# Side-chain recognition of a DUF559 domain-containing protein

The target is a DUF559 domain-containing protein from *Stieleria neptunia*.

Target sequence: MLRNRRCRNQKFRREYPIAPYTVDFCCVDLKLIVEVDGKQLQTDEGRQYDQRRDQYLAEQGYQVVRIPGYEALRNPAAVRHQIEHAIDALL

Starting minibinder: ESIEDIFWKLLEKYRETKDEEAFLKDLQEEAEEYKGKEEDEKDLYRLAILFIYIILNEEEEEQQ

All structures, and all verdicts on whether binding strengthens, weakens or holds, come from computation rather than measurement.

## 1. L56I

Binder L56, in helix 3, rests against target R80. The variant is predicted to bind more tightly and becomes the template, the design on which further replacements are made. Isoleucine keeps R80 and adds target E84, so branching nearer the backbone may fit this stretch of target helix better. Elsewhere, binder E60 gains a salt bridge to target R8.

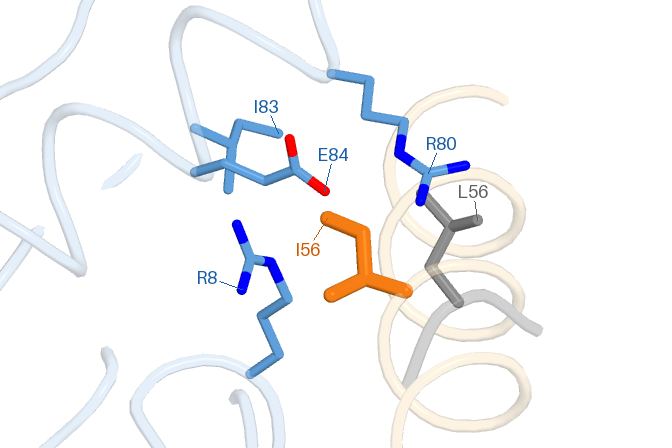
L56I near target R8, R80, I83 and E84, with the old binder laid onto the new pose, the old side chain gray, the new orange and target residues blue. These views use one predicted model apiece and draw its polar contacts as dashes; some don't hold up in repeat predictions, and the text doesn't count them.

## 2. L24I/I52M/E59Q

Binder L24, in helix 2, touches target P76. In helix 3, I52 lies against target A72, P76, V79 and R80, and E59 pairs with R80.

Predicted binding is essentially unchanged, and the template stays. I24 adds target L73 and M52 adds target I83, but Q59 gives up the salt bridge. The gains and losses may cancel.

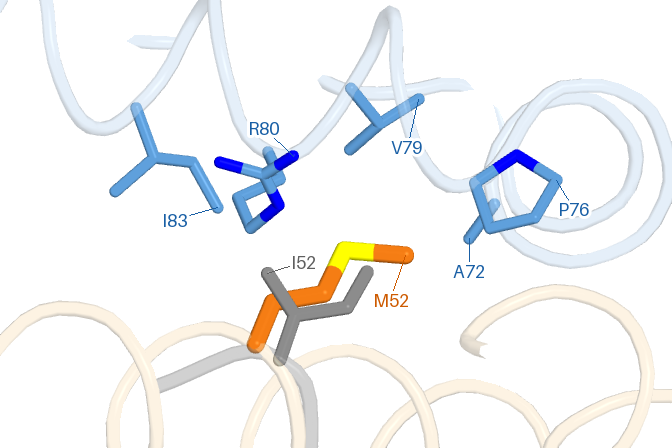
I52M beside target A72, P76, V79, R80 and I83.

## 3. Y45E/R46K/I55A

All three positions belong to helix 3. Y45 covers target V36, G69, Y70 and L73; R46 pairs with target D24 and touches F25 and V36; I55 grazes target R80.

This variant is predicted to bind far more weakly and is discarded. It cannot be placed reliably on the target, so contacts cannot explain the loss or assign it to one replacement.

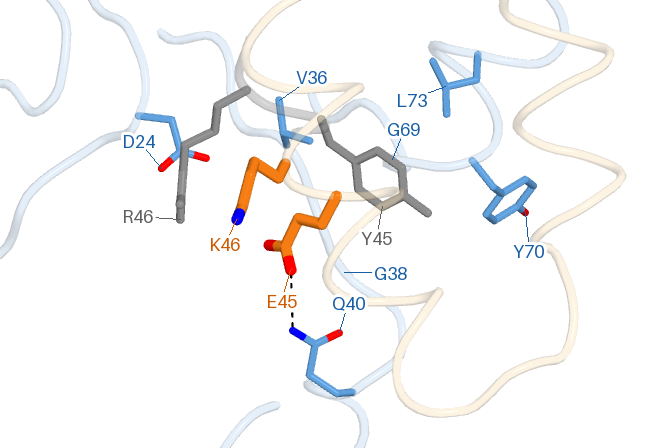
Y45E/R46K with target D24, V36, G69, Y70 and L73.

## 4. L27I/K42R/Q63A

Binder K42, in helix 3, touches target G38. Neither L27 in helix 2 nor Q63 near the C-terminus has a lasting target contact.

Much weaker binding is predicted, and the template is retained. No dependable bound arrangement emerges, leaving it unexplained why such mild replacements are so costly together.

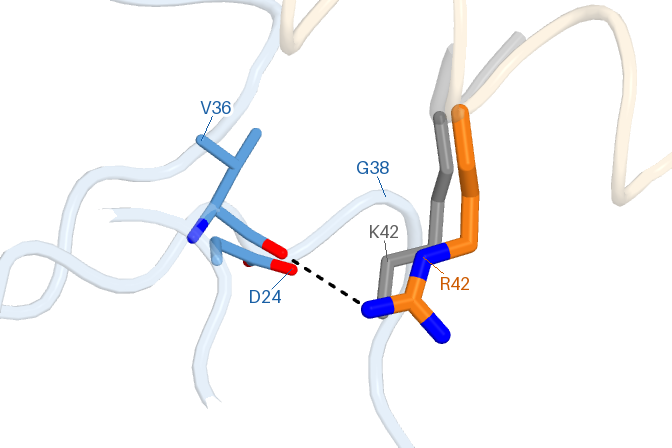
K42R near target D24, V36 and G38.

## 5. Q28K/R46K/Y53L

Binder Q28, in helix 2, meets target L73, and R46 pairs with target D24. In helix 3, Y53 lies against target Q10 and F12 and hydrogen-bonds to their backbone.

The variant is predicted to bind more tightly, and all three replacements enter the template. L53 trades the hydrogen bonds for a nonpolar cluster of target F12, F25 and I83. K46 bridges both target E15 and D24, while K28 lets go of L73. Better hydrophobic fit and added charge pairing are both plausible causes, but their shares cannot be separated.

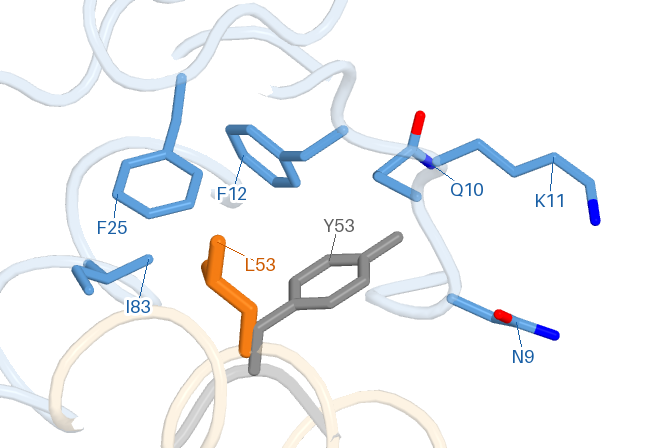
Y53L among target Q10, F12, F25 and I83.

## 6. L24D/K46E/A48D

Binder L24 touches target P76, K46 pairs with target E15 and D24, and A48 in helix 3 sits against target A72 and L73.

Predicted affinity falls sharply, and the variant is dropped. The binder shifts, both aspartates only skim the target, and binder I52 loses target A72 and P76. E46 finds target R14 but lies close to the acidic E15 and D24. Charge repulsion and the cost of bringing carboxylates against nonpolar surface probably combine.

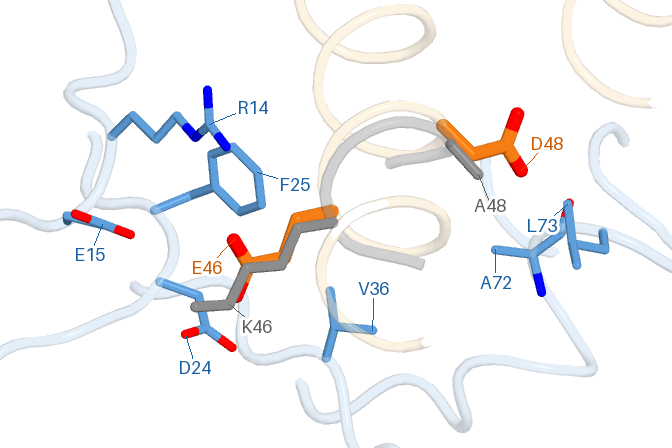
K46E/A48D with target R14, E15, D24, A72 and L73.

## 7. L44V

Binder L44, in helix 3, leans on target L73. With valine, the design is predicted to bind about equally well, and the template keeps leucine. The shorter side chain has no persistent target contact. That loss seems affordable, perhaps because binder Y45 and A48 also cover L73.

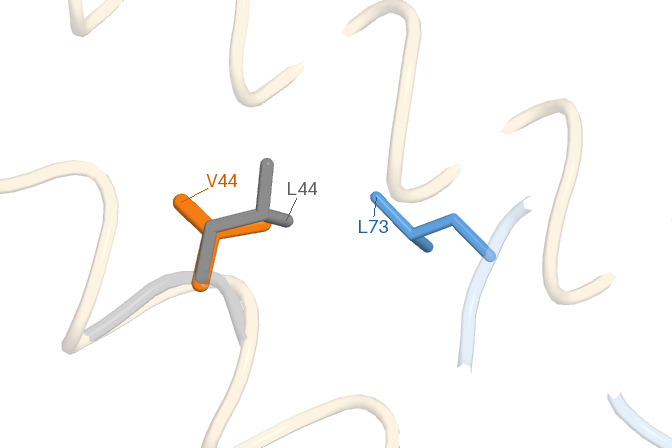
L44V beside target L73.

## 8. E41Q

Binder E41 lies early in helix 3 and has no stable partner on the target. Removing its charge leaves predicted binding about level, so the template stands. Glutamine is likewise unengaged, which suggests that this position contributes little to recognition.

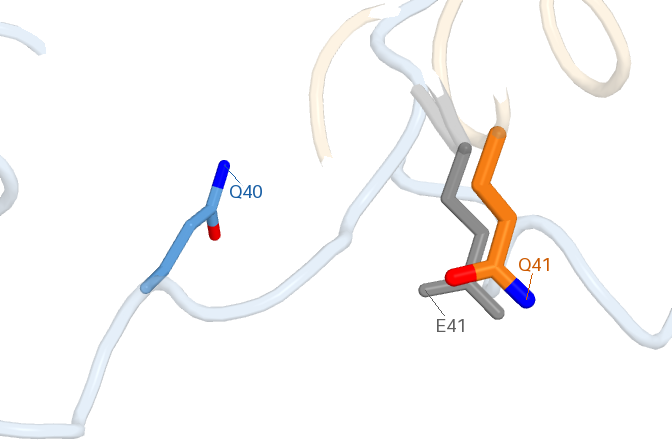
E41Q near target Q40.

## 9. E59Q

Binder E59 forms a salt bridge with target R80 but also approaches the like-charged target E84. No appreciable change in binding is predicted, and glutamate stays. Q59 hydrogen-bonds to R80. The neutral amide presumably gives up some attraction and some repulsion in similar measure.

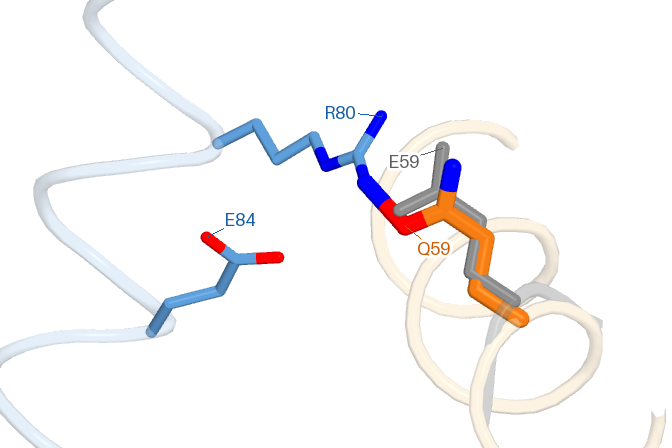
E59Q with target R80 and E84.

## 10. K42M/K46R/A48N

Binder K42 brushes target D24 and V36, K46 bridges target E15 and D24, and A48 contacts target A72 and L73.

The variant roughly matches the template in predicted affinity and is not adopted. M42 settles against target V36 and G38, R46 keeps the bridge to D24 but not E15, and N48 keeps L73. The new packing may offset the lost contacts. In this combination, at least, position 48 accepts a neutral polar group.

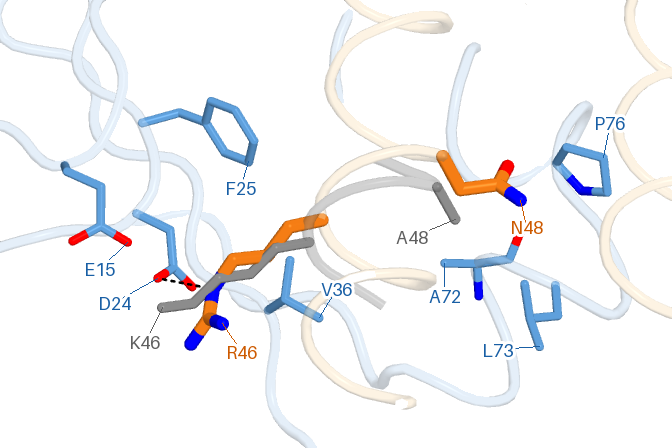
K46R/A48N near target E15, D24, F25, A72 and L73.

## 11. E4Q/Y45E/K46E

Binder E4, in helix 1, pairs with target R14. Y45 spreads over target V36, G38, G69, Y70 and L73, while K46 engages target E15 and D24.

This combination is predicted to bind more weakly and is set aside. Q4 loses the salt bridge, and E45 retains only G69. E46 again pairs with R14 at the price of facing E15 and D24. That mismatch, shared with variant 6, is a likely contributor, although neither variant isolates it.

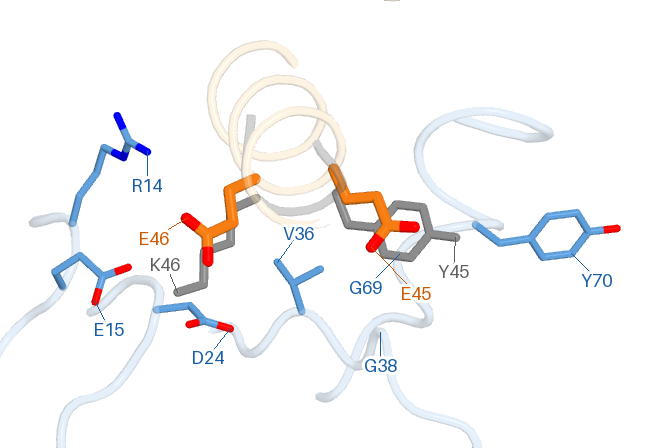
Y45E/K46E with target R14, E15, D24, V36 and G69.

## 12. Y45E/E59I/E61Y

Binder Y45 covers the target patch around G69 and Y70. Toward the end of helix 3, E59 pairs with target R80 and E61 just reaches target N9.

Binding is predicted to weaken, so the template remains. The binder takes a different pose, with I59 against target R80, I83 and E84, E45 scarcely meeting target G38, and Y61 unengaged. With the whole arrangement altered, no single replacement can be blamed.

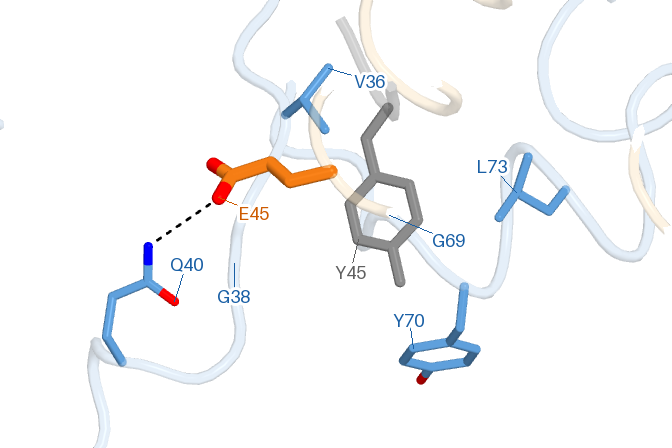
Y45E near target V36, G38, G69, Y70 and L73.

## 13. L24F/I49V/N57Y

Binder L24 touches target P76. In helix 3, I49 sits among target F25, V36, I67 and A72, and N57 meets target N9.

The variant is predicted to bind more tightly and becomes the template. F24 and Y57 keep the same partners, while the smaller V49 holds F25 and V36. Binder E60 also regains its salt bridge to target R8. The aromatic rings may offer broader packing surfaces, but the contacts do not clearly explain the gain.

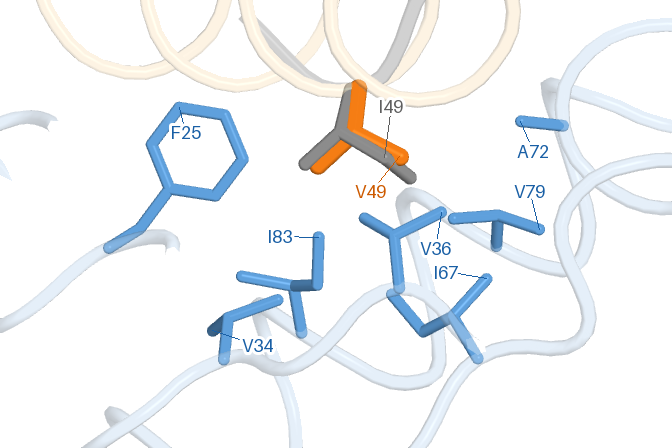
I49V among target F25, V34, V36, I67 and A72.

## 14. E61Y

Binder E61 makes only glancing contact with target N9. Computed binding holds about steady with tyrosine, and the replacement is not kept. The ring engages N9 just as faintly, so added bulk apparently finds little to rest on here.

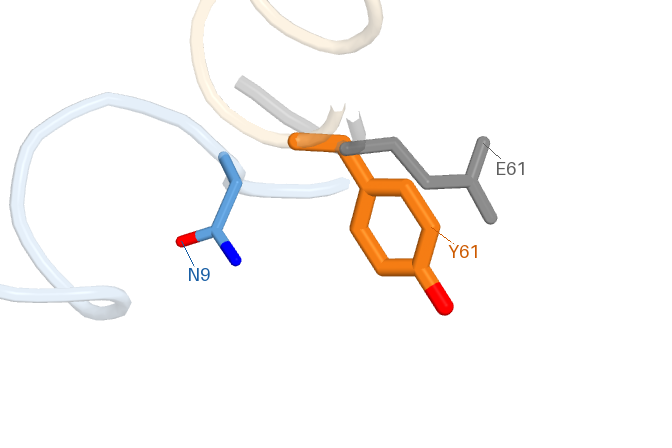
E61Y beside target N9.

## 15. F24N/I56Q/Y57L

Binder F24 rests on target P76, I56 on target R8, R80, I83 and E84, and Y57 on target N9.

With these replacements the design is predicted to bind more weakly, and none is retained. N24 still meets P76, but Q56 only grazes target I83 and I87, and L57 hardly reaches target K11. Lost packing at positions 56 and 57 is a reasonable explanation, though removal of the ring at 24 may also count.

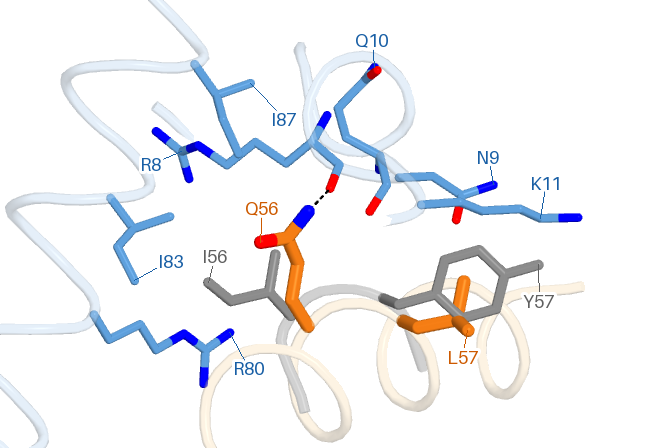
I56Q/Y57L with target N9, K11, R80, I83 and I87.

## 16. E60R

Binder E60, late in helix 3, lies against target R8 and N9, forming both a salt bridge and a backbone hydrogen bond with R8.

Reversing the charge is predicted to tighten binding, and R60 joins the template. Arginine bridges target E84 and D88 and hydrogen-bonds to target Q10, while binder Y57 moves from target N9 to Q10 and K11. The acidic pair on a target helix probably makes a better anchor than the loop around R8. An existing salt bridge need not be the best one within reach.

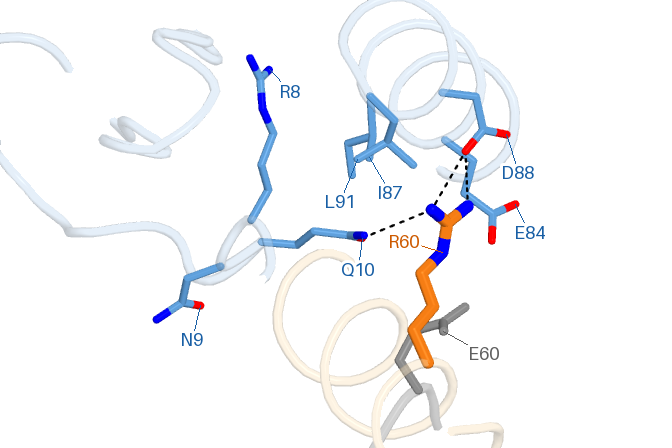
E60R among target R8, N9, Q10, E84 and D88.

## 17. K42R/Y45E/L50R

Along helix 3, binder K42 skims target V36, Y45 contacts target G69, Y70 and L73, and L50 lies on target R14 and F25.

Predicted affinity is about the same, and the template is unchanged. R42 gains a salt bridge to target D24 and a hydrogen bond to the V36 backbone. E45 keeps G69 and L73 and hydrogen-bonds to the Y70 backbone. R50 preserves its packing but brings positive charge close to R14, a cost the new polar contacts may balance.

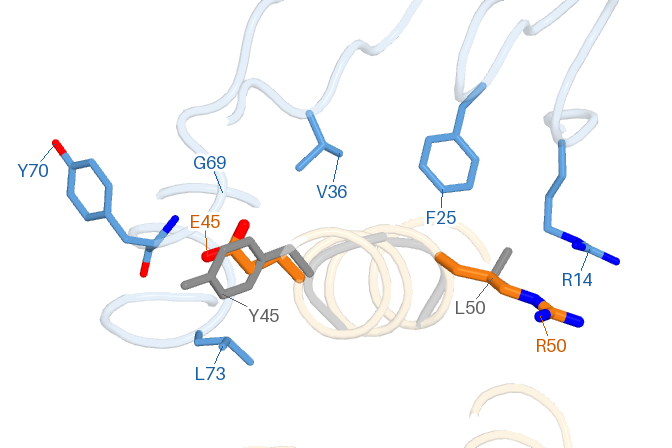
Y45E/L50R with target R14, F25, G69, Y70 and L73.

## 18. Y45E

Binder Y45, lying across target G69, Y70 and L73, is now replaced alone. The variant is predicted to bind about as tightly as the template, which keeps tyrosine. E45 touches G69 and hydrogen-bonds to the Y70 backbone, possibly compensating for the missing ring. This cautions against blaming Y45E alone for variants 3, 11 and 12, although those use earlier templates.

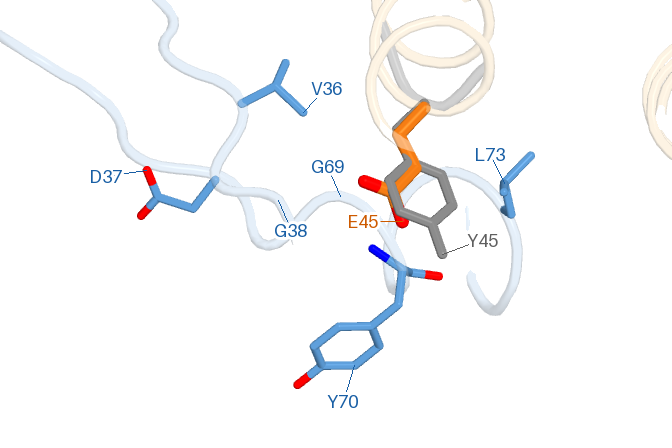
Y45E beside target G38, G69, Y70 and L73.

## 19. E38P/Y45E/L50R

Binder E38, near the start of helix 3, has no sustained target contact. Y45 covers target G69, Y70 and L73, and L50 meets target R14 and F25.

The variant is predicted to bind more weakly and is not adopted. P38 stays unengaged, E45 and R50 behave as in variant 17, and binder L53 loses target I83. Proline may disturb the helix, or repulsion between R50 and target R14 may go uncompensated without binder R42. The comparison cannot distinguish these causes.

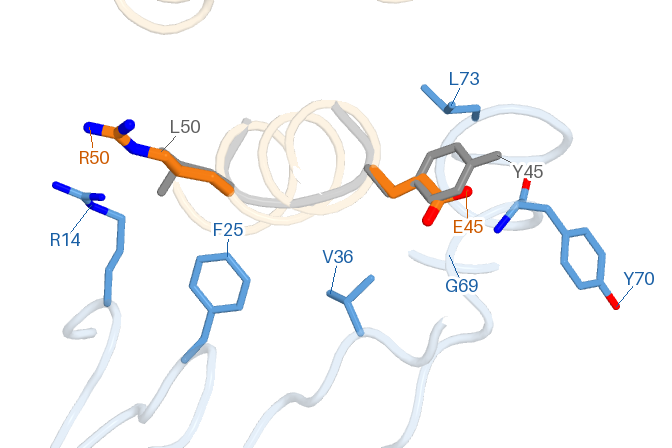
Y45E/L50R near target R14, F25, V36, G69 and Y70.

## What the target favors

The best design carries L24F/Q28K/R46K/I49V/Y53L/L56I/N57Y/E60R and is predicted to bind far more tightly than the starting minibinder, with a confidently modelled interface.

Final sequence: ESIEDIFWKLLEKYRETKDEEAFFKDLKEEAEEYKGKEEDEKDLYKLAVLFILIIIYEEREEQQ

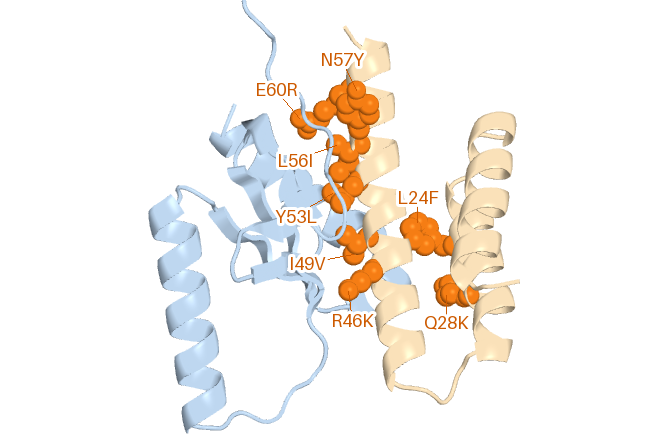
The final complex, with the target pale blue, the binder pale orange and side chains that differ from the start as orange spheres.

The predictions favor a binder whose helix 3 presents a nonpolar face with matched charges on either side. Aliphatic residues form the center: V49 on target F25, V36 and I67; L50 on target R14 and F25; I52 on target P76, V79 and R80; and L53 on target F12, F25 and I83. At 56, against target R80, I83 and E84, isoleucine is preferred to leucine. Around this center, the small A48 meets target A72 and L73, aromatic F24 covers target P76, and Y57 lies on target Q10 and K11.

Positive charge is favored at binder position 46, facing target E15 and D24, and at 60, facing target E84 and D88. Binder E4 and E59 pair with target R14 and R80, although glutamine serves about equally at 59. Positions 41, 44, 45 and 61 also tolerate the single replacements tried.

The predictions discourage acidic residues at binder positions 24, 46 and 48, glutamine at 56, and possibly proline early in helix 3. These warnings all rest on combined replacements, so they are less certain than the individually isolated gains from L56I and E60R.